# Side-chain choices for a nanobody against a STAS domain protein

How does a binder grip a surface where charged side chains, hydrophobic patches and exposed backbone lie side by side? Burying a polar group costs it its water, so covering the greasy parts means also finding partners for their polar neighbours. That is the problem posed by the helices and loops of our target, a STAS domain-containing protein from Nocardiaceae.

Target sequence: MNNELADPATAAIAKGDVVFIGSSAALEDARTLAGALGHRRADTVDSSIDCAVVDDDVLDGICTATQAALLVQVRALDVPVLTVHDARTRFRIAAGVLSPT

Starting nanobody: QVQLVESGGGMVQPGGSLRLSCAASGFTFGYYTMSWVRRAPGKGPEWVSTITSYQGLTYYADSVKGRFTISRDNAKNTLYLQMNSLKPEDTALYYCARDGDDAHSEVGYGYWGQGTQVTVSS

Computed backbone of the complex, before any changes:
Amino acid sequence: MNNELADPATAAIAKGDVVFIGSSAALEDARTLAGALGHRRADTVDSSIDCAVVDDDVLDGICTATQAALLVQVRALDVPVLTVHDARTRFRIAAGVLSPT
Amino acid sequence: QVQLVESGGGMVQPGGSLRLSCAASGFTFGYYTMSWVRRAPGKGPEWVSTITSYQGLTYYADSVKGRFTISRDNAKNTLYLQMNSLKPEDTALYYCARDGDDAHSEVGYGYWGQGTQVTVSS
Repeated sequence: MNNELADPATAAIAKGDVVFIGSSAALEDARTLAGALGHRRADTVDSSIDCAVVDDDVLDGICTATQAALLVQVRALDVPVLTVHDARTRFRIAAGVLSPT
Repeated sequence: QVQLVESGGGMVQPGGSLRLSCAASGFTFGYYTMSWVRRAPGKGPEWVSTITSYQGLTYYADSVKGRFTISRDNAKNTLYLQMNSLKPEDTALYYCARDGDDAHSEVGYGYWGQGTQVTVSS
């Protein structure tokens, strides 16, 4: 196993704040997964966030004005922007949960 | 019906290079995170590398960083793994996997190919 992607039991690896932009059930499930894996949720967008997780509709411009404004702020920070699928994979890698069954 | 077909494996001496390809069909390739996973003789599956769908961000296992490069060509529905400076411990069956599907308890790999064998031996 790659030590850089150690499981939650080796929680000495810092986990950054994650901002979530969207309203889908899939996004909410990803938020729950992130919390279970030790990622903190950010309520505001600033340079300290690790990444942003964004619904596909929001990325496509089908979104509220608030969601659009948050996405603009995130893009200005040059941090990773992830779909829900991307985020699930990133959280699993960070937690070291790599075995398929 | 989702299909993933790996190719490009073979036998190579230590220090050699190989490029693996994975042809994808039956889904919108550009929407999905894609991963390479390998299974060495006598071992369980080991994650190798991942490339995200939206920004094409890449992640690597420590054991392959600096030697392997994952890439994708969404127009050709194809995932690649360029493997340089190959070592005997890279010997494995390499699988292309669609990643990030569902939040089941352990893994997000929904679909796998048949695998392509890479053998690194002097």

Every structure and outcome here is computed with a structural model, so each is plausible but has not been measured. Numbering runs sequentially along each chain, without an antibody scheme. All swaps are in the binder, and each design is built from and compared with the reference, the best design so far.

1. What happens with Thr52Lys and Leu57Met in CDR2, given a start that the model cannot place reliably on the target? Predicted binding is weaker, and the start remains the reference. The variant has no dependable placement either, so contacts cannot explain the difference.

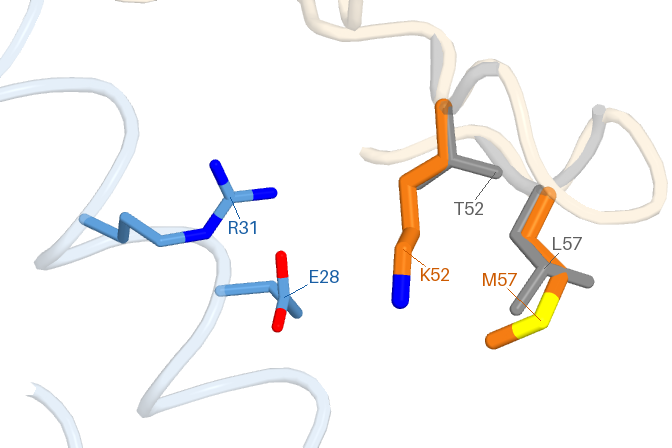
Thr52Lys and Leu57Met near target Glu28 and Arg31, with the old binder laid onto the new pose; old side chains are gray, new ones orange and target residues blue. Only one of the repeated predictions is pictured each time, with dashes for its possible hydrogen bonds; the text counts only contacts that most of the models share.

2. What about Tyr31Lys in CDR1 with Val107Tyr in CDR3, where the old contacts are likewise unknown? By the model, this design is more likely to bind, and it becomes the reference. Tyr107 lies against target Ser99, Pro100 and Thr101, while Lys31 grazes target Asp56, Asp60, Thr83 and His85. Added ring surface or charge attraction could help, but we cannot separate the two.

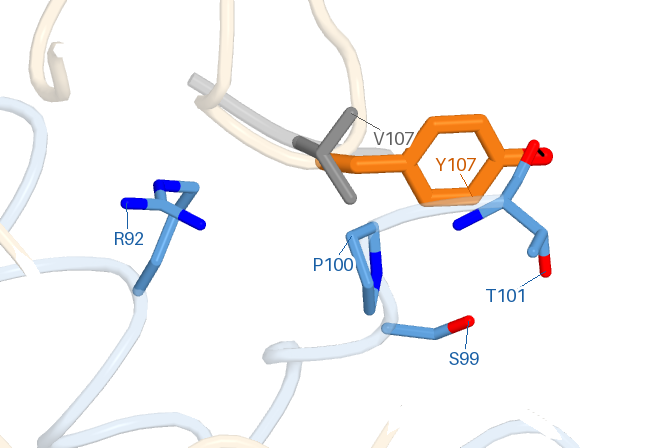
Val107Tyr beside target Arg92, Ser99, Pro100 and Thr101.

3. Gln55 rests on target Pro80 and Val81 and hydrogen-bonds to the latter's backbone. How does Gln55Thr fare? Predicted binding is far weaker, and no clear binding position remains. Threonine is polar too, but probably too short to reach that backbone.

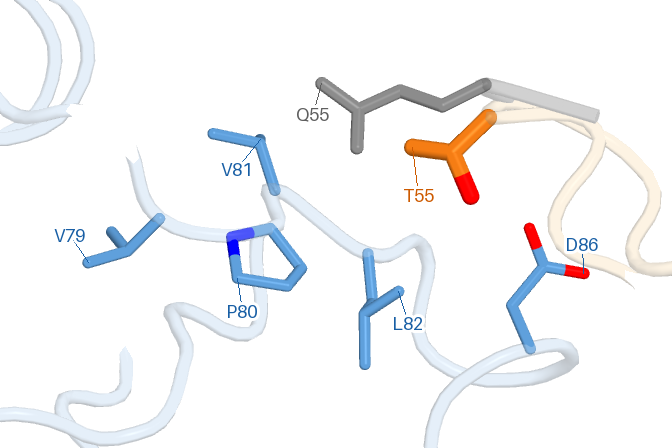
Gln55Thr beside target Val79, Pro80, Val81 and Leu82.

4. Tyr32 leans on target His85, and Tyr107 covers the target's last three residues. What follows from Tyr32Lys with Tyr107Glu? The model finds binding less likely and cannot settle on an arrangement. Both swaps trade a broad ring for a charge that is costly to bury, and either might be responsible.

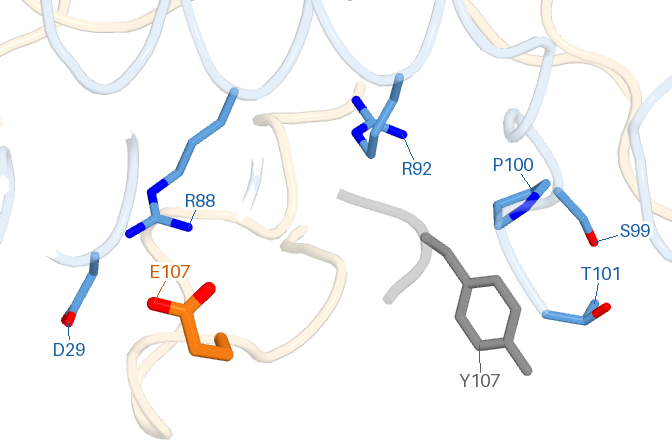
Tyr107Glu near target Arg92, Ser99, Pro100 and Thr101, with the variant laid onto the earlier pose.

5. Lys31 only brushes target Asp56, Asp60, Thr83 and His85, so what does Lys31Asn do? It weakens predicted binding and leaves the placement uncertain. Lost attraction to the aspartates may contribute, since charges can interact without close packing.

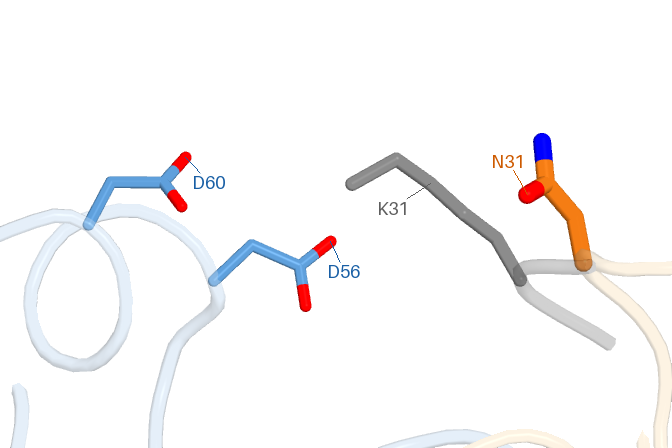
Lys31Asn near target Asp56 and Asp60.

6. Thr33 hydrogen-bonds to target His85 and Asp86 and touches target Thr89, while Gln55 bonds to the backbone of target Val81. What comes of Thr33Ala with Gln55Arg? Modelled binding falls sharply, with no trustworthy structure to inspect. Alanine removes a hydroxyl and arginine adds length and charge, but their shares in the loss are unknown.

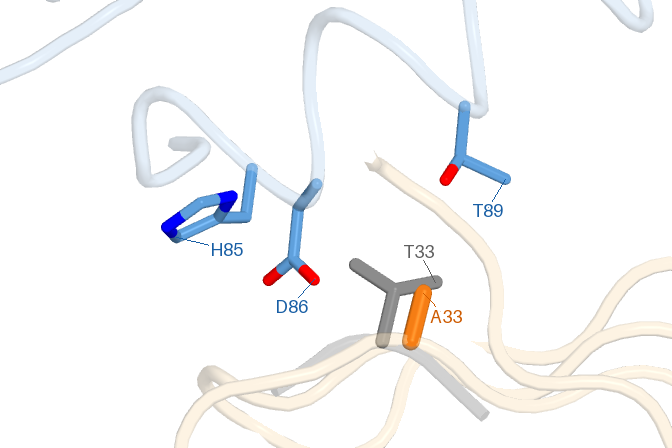
Thr33Ala beside target His85, Asp86 and Thr89.

7. In CDR2, Tyr59 lies against target Ile13 and Ile93 and hydrogen-bonds to target Arg90. Where does Tyr59Phe leave us? With weaker predicted binding and an unresolved complex. Only the hydroxyl is removed, which suggests that its bond to the arginine is useful.

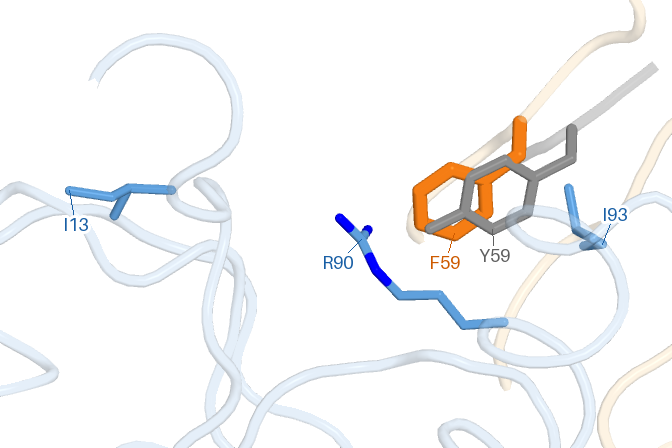
Tyr59Phe among target Ile13, Arg90 and Ile93.

8. Leu57 touches target Pro80, while Asp99 in CDR3 hydrogen-bonds to target Thr89 and forms a salt bridge with target Arg92. What if we combine Leu57Met and Asp99Thr? The design is much less likely to bind, by the model, and its contacts cannot be read. Threonine cannot keep the salt bridge, a plausible cause, though the methionine may also cost something.

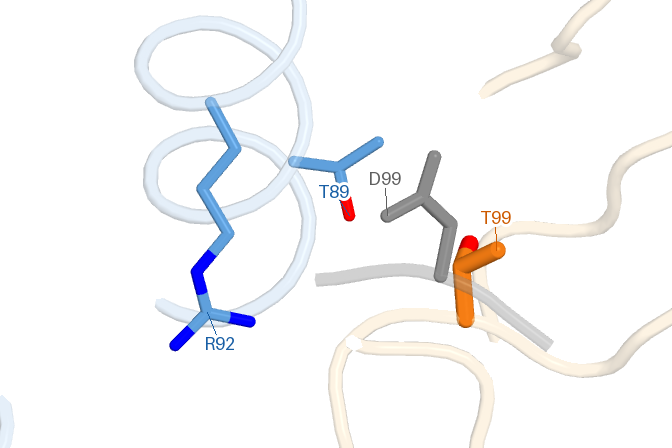
Asp99Thr beside target Thr89 and Arg92.

9. Tyr54 in CDR2 nestles against target Leu59 and Val81, and hydrogen-bonds to target Arg75 and, through its backbone, to target Asp86. How does Tyr54Arg compare? Predicted binding is far weaker, and the model loses track of where the binder sits. The swap probably sacrifices ring packing while bringing two positive charges together.

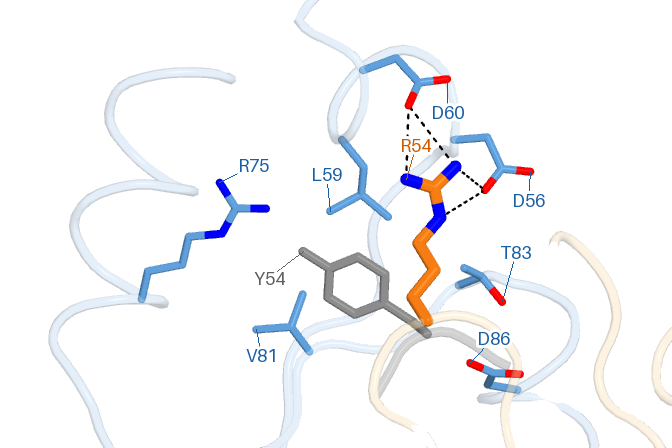
Tyr54Arg among target Leu59, Arg75, Val81 and Asp86.

10. Ser53 in CDR2 hydrogen-bonds to target Thr83 and Asp86, and Asp99 engages target Thr89 and Arg92. What do Ser53Asn and Asp99Ser do together? They greatly weaken predicted binding, leaving no reliable geometry. Asparagine may crowd a tight spot and serine lacks the charge for a salt bridge, but neither is tested alone.

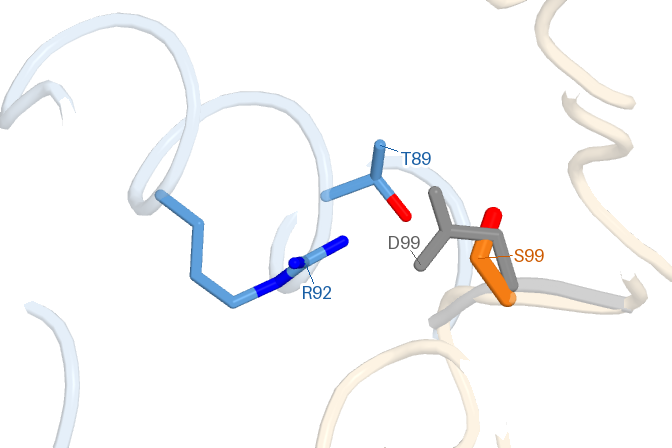
Asp99Ser near target Thr89 and Arg92, with the variant laid onto the earlier pose.

11. Thr33 meets target His85, Asp86 and Thr89, and Tyr54 spans target Leu59, Val81 and Arg75. What should we expect from Thr33Leu with Tyr54Glu? Binding becomes far less likely in the model, which offers no firm placement. Leucine may be too bulky against the helix, or glutamate may suit the hydrophobic patch poorly despite the nearby arginine.

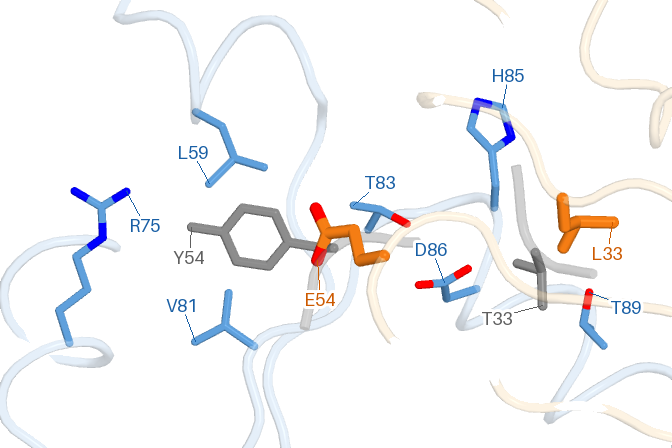
Tyr54Glu and Thr33Leu with target Leu59, Arg75, Val81, His85, Asp86 and Thr89.

12. Thr33 hydrogen-bonds to the target backbone at His85 and Asp86, and to that aspartate's side chain. What does Thr33Pro bring? Predicted binding is stronger, and this design is the new reference. Pro33 gives up those bonds and fits against target His85, Asp86 and Thr89. Its compact ring may match the helix surface while stiffening CDR1, reducing the flexibility lost on binding.

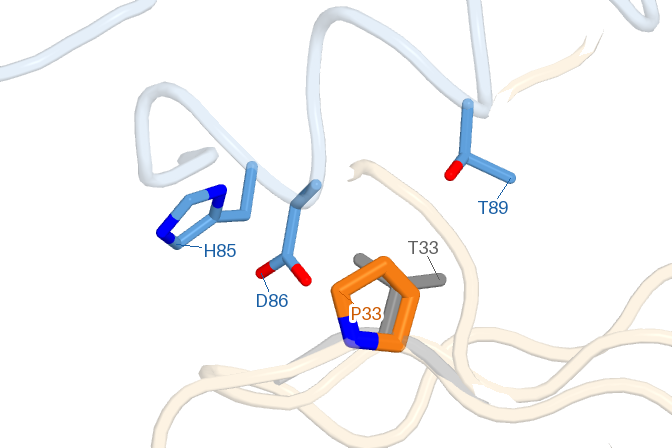
Thr33Pro beside target His85, Asp86 and Thr89.

13. Tyr109 in CDR3 rests on target Pro100. How does Tyr109Met turn out? The model rates binding more likely, so Met109 joins the reference. It makes only glancing contact with target Arg92 and Leu98, but the binder's framework Pro45 now meets that leucine. The benefit may be indirect, with a slimmer side chain letting the target's tail settle against the framework.

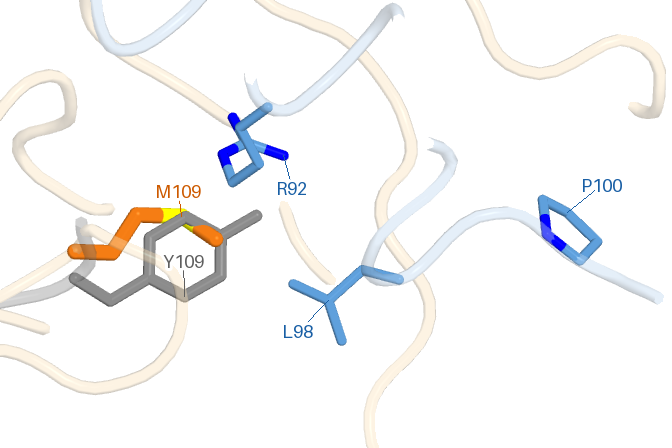
Tyr109Met near target Arg92, Leu98 and Pro100.

14. Lys31 now skims target Asp56 and His85. What is the effect of Lys31Arg? Computed binding is weaker. Arg31 lightly touches the same pair and target Thr83, while the contact between binder Pro45 and target Leu98 disappears. Positive charge alone appears insufficient, though the local contacts do not show why.

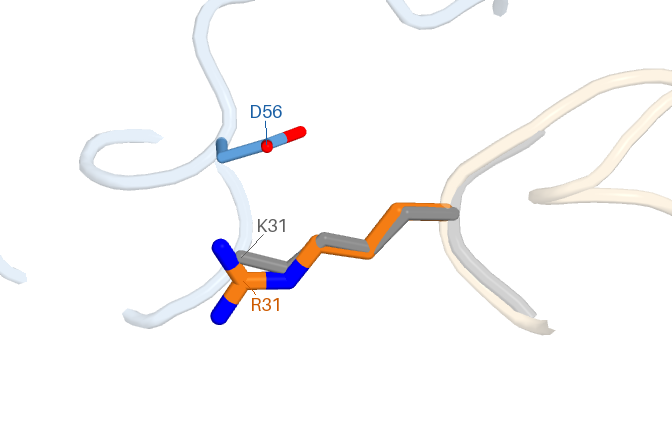
Lys31Arg near target Asp56.

15. And Lys31His, replacing the same lysine beside target Asp56 and His85? Predicted binding is much weaker. His31 makes the same faint contacts as arginine, and Pro45 again parts from target Leu98. Histidine's shorter reach and mostly neutral state may matter, but the contacts leave the size of the drop unexplained.

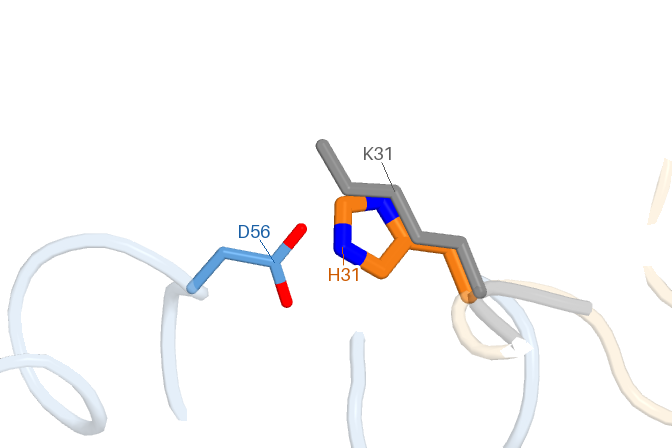
Lys31His near target Asp56.

16. Thr52 touches target Asp86, and Tyr54 links target Leu59, Val81 and Arg75. What results from Thr52Ile with Tyr54Phe? By the model, binding is far less likely. Ile52 still meets the aspartate, but Phe54 shifts to target Pro80 and Leu82, with no bond to the arginine. Lys31 gains bonds to target Asp60 and Thr83, as does binder Gly100 to target Arg88. Meanwhile Gln55 loses its bond to target Val81, and binder Pro45 and Thr50 leave target Leu98 and Thr89, respectively. The hydroxyl may have held the ring in position, although Ile52 could also drive the rearrangement.

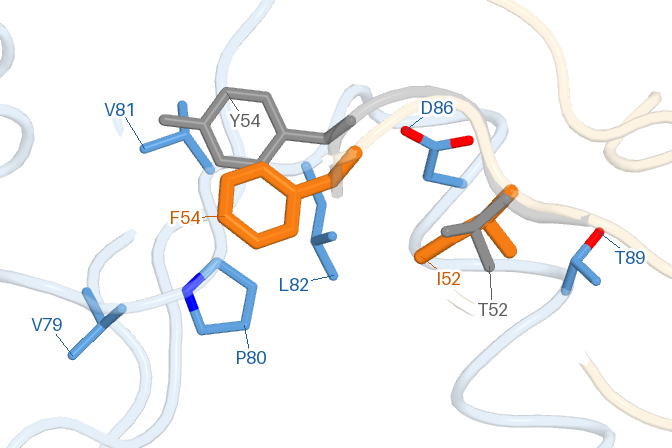
Tyr54Phe and Thr52Ile near target Pro80, Val81, Leu82 and Asp86, with the old binder laid onto the new pose.

17. Pro33 sits against target His85, Asp86 and Thr89, and Gln55 bonds to target Val81. How do Pro33Thr and Gln55Thr fare together? Predicted binding drops steeply, and the placement becomes unreliable. This agrees with designs 3 and 12, where threonine is the poorer choice at each position separately.

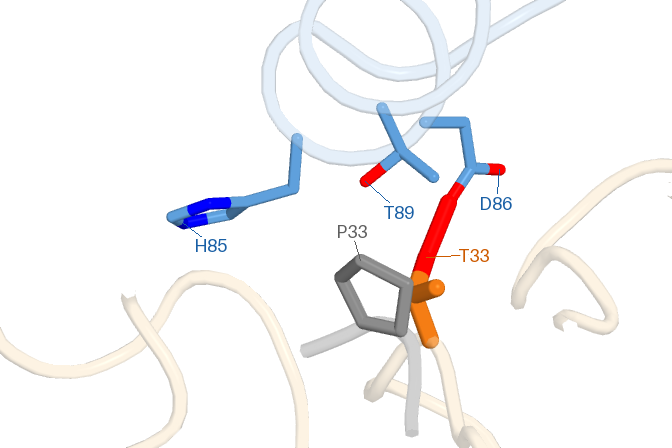
Pro33Thr beside target His85, Asp86 and Thr89.

18. With Tyr54 covering target Leu59 and Val81 and bonding to target Arg75, what does Tyr54Ile do? It makes predicted binding far weaker. Ile54 keeps both hydrophobic partners and adds target Leu82 and Thr83, but loses the hydrogen bonds to target Arg75 and Asp86. Lys31 gains contacts with target Asp56 and Thr83, and Tyr32 bonds to target His85. These additions apparently cannot replace tyrosine's combination of shape and hydrogen bonding.

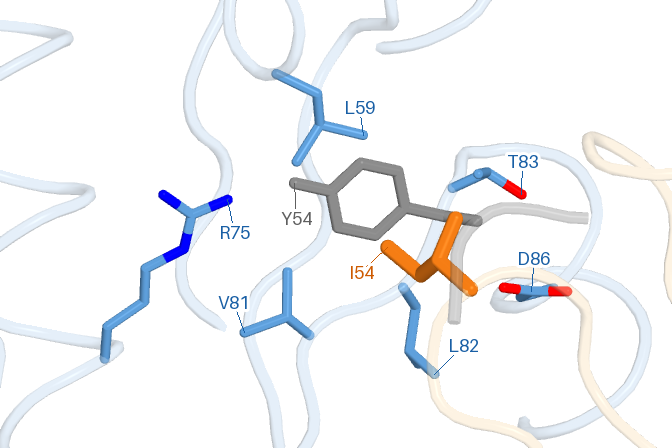
Tyr54Ile among target Leu59, Arg75, Val81, Leu82, Thr83 and Asp86.

The best overall is design 13, carrying Tyr31Lys, Thr33Pro, Val107Tyr and Tyr109Met. Its predicted binding is far stronger than that of the start, although the model is only moderately sure of the interface.

Its sequence: QVQLVESGGGMVQPGGSLRLSCAASGFTFGKYPMSWVRRAPGKGPEWVSTITSYQGLTYYADSVKGRFTISRDNAKNTLYLQMNSLKPEDTALYYCARDGDDAHSEYGMGYWGQGTQVTVSS

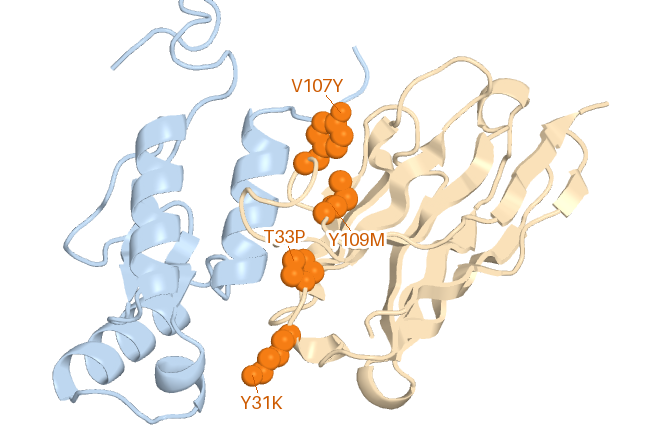
The whole final complex, with the target pale blue, the binder pale orange and side chains that differ from the start as orange spheres.

So what does this target want? In CDR2, the predictions favor side chains that both pack and hydrogen-bond: Tyr54 reaching target Arg75, Gln55 reaching the backbone of target Val81, and Tyr59 reaching target Arg90. Along the target helix they favor compact Pro33. Small, polar Ser53 at target Asp86 and acidic Asp99 at target Arg92 also look worth keeping, though that evidence comes from paired swaps.

At the edges, the predictions favor lysine specifically at binder position 31 and methionine over tyrosine at 109, with Tyr107 and framework Pro45 and Trp47 offering hydrophobic surface to the target's tail. They argue against replacing Tyr54, shortening Gln55, removing the hydroxyl of Tyr59, or assuming that a similar side chain will do the same job.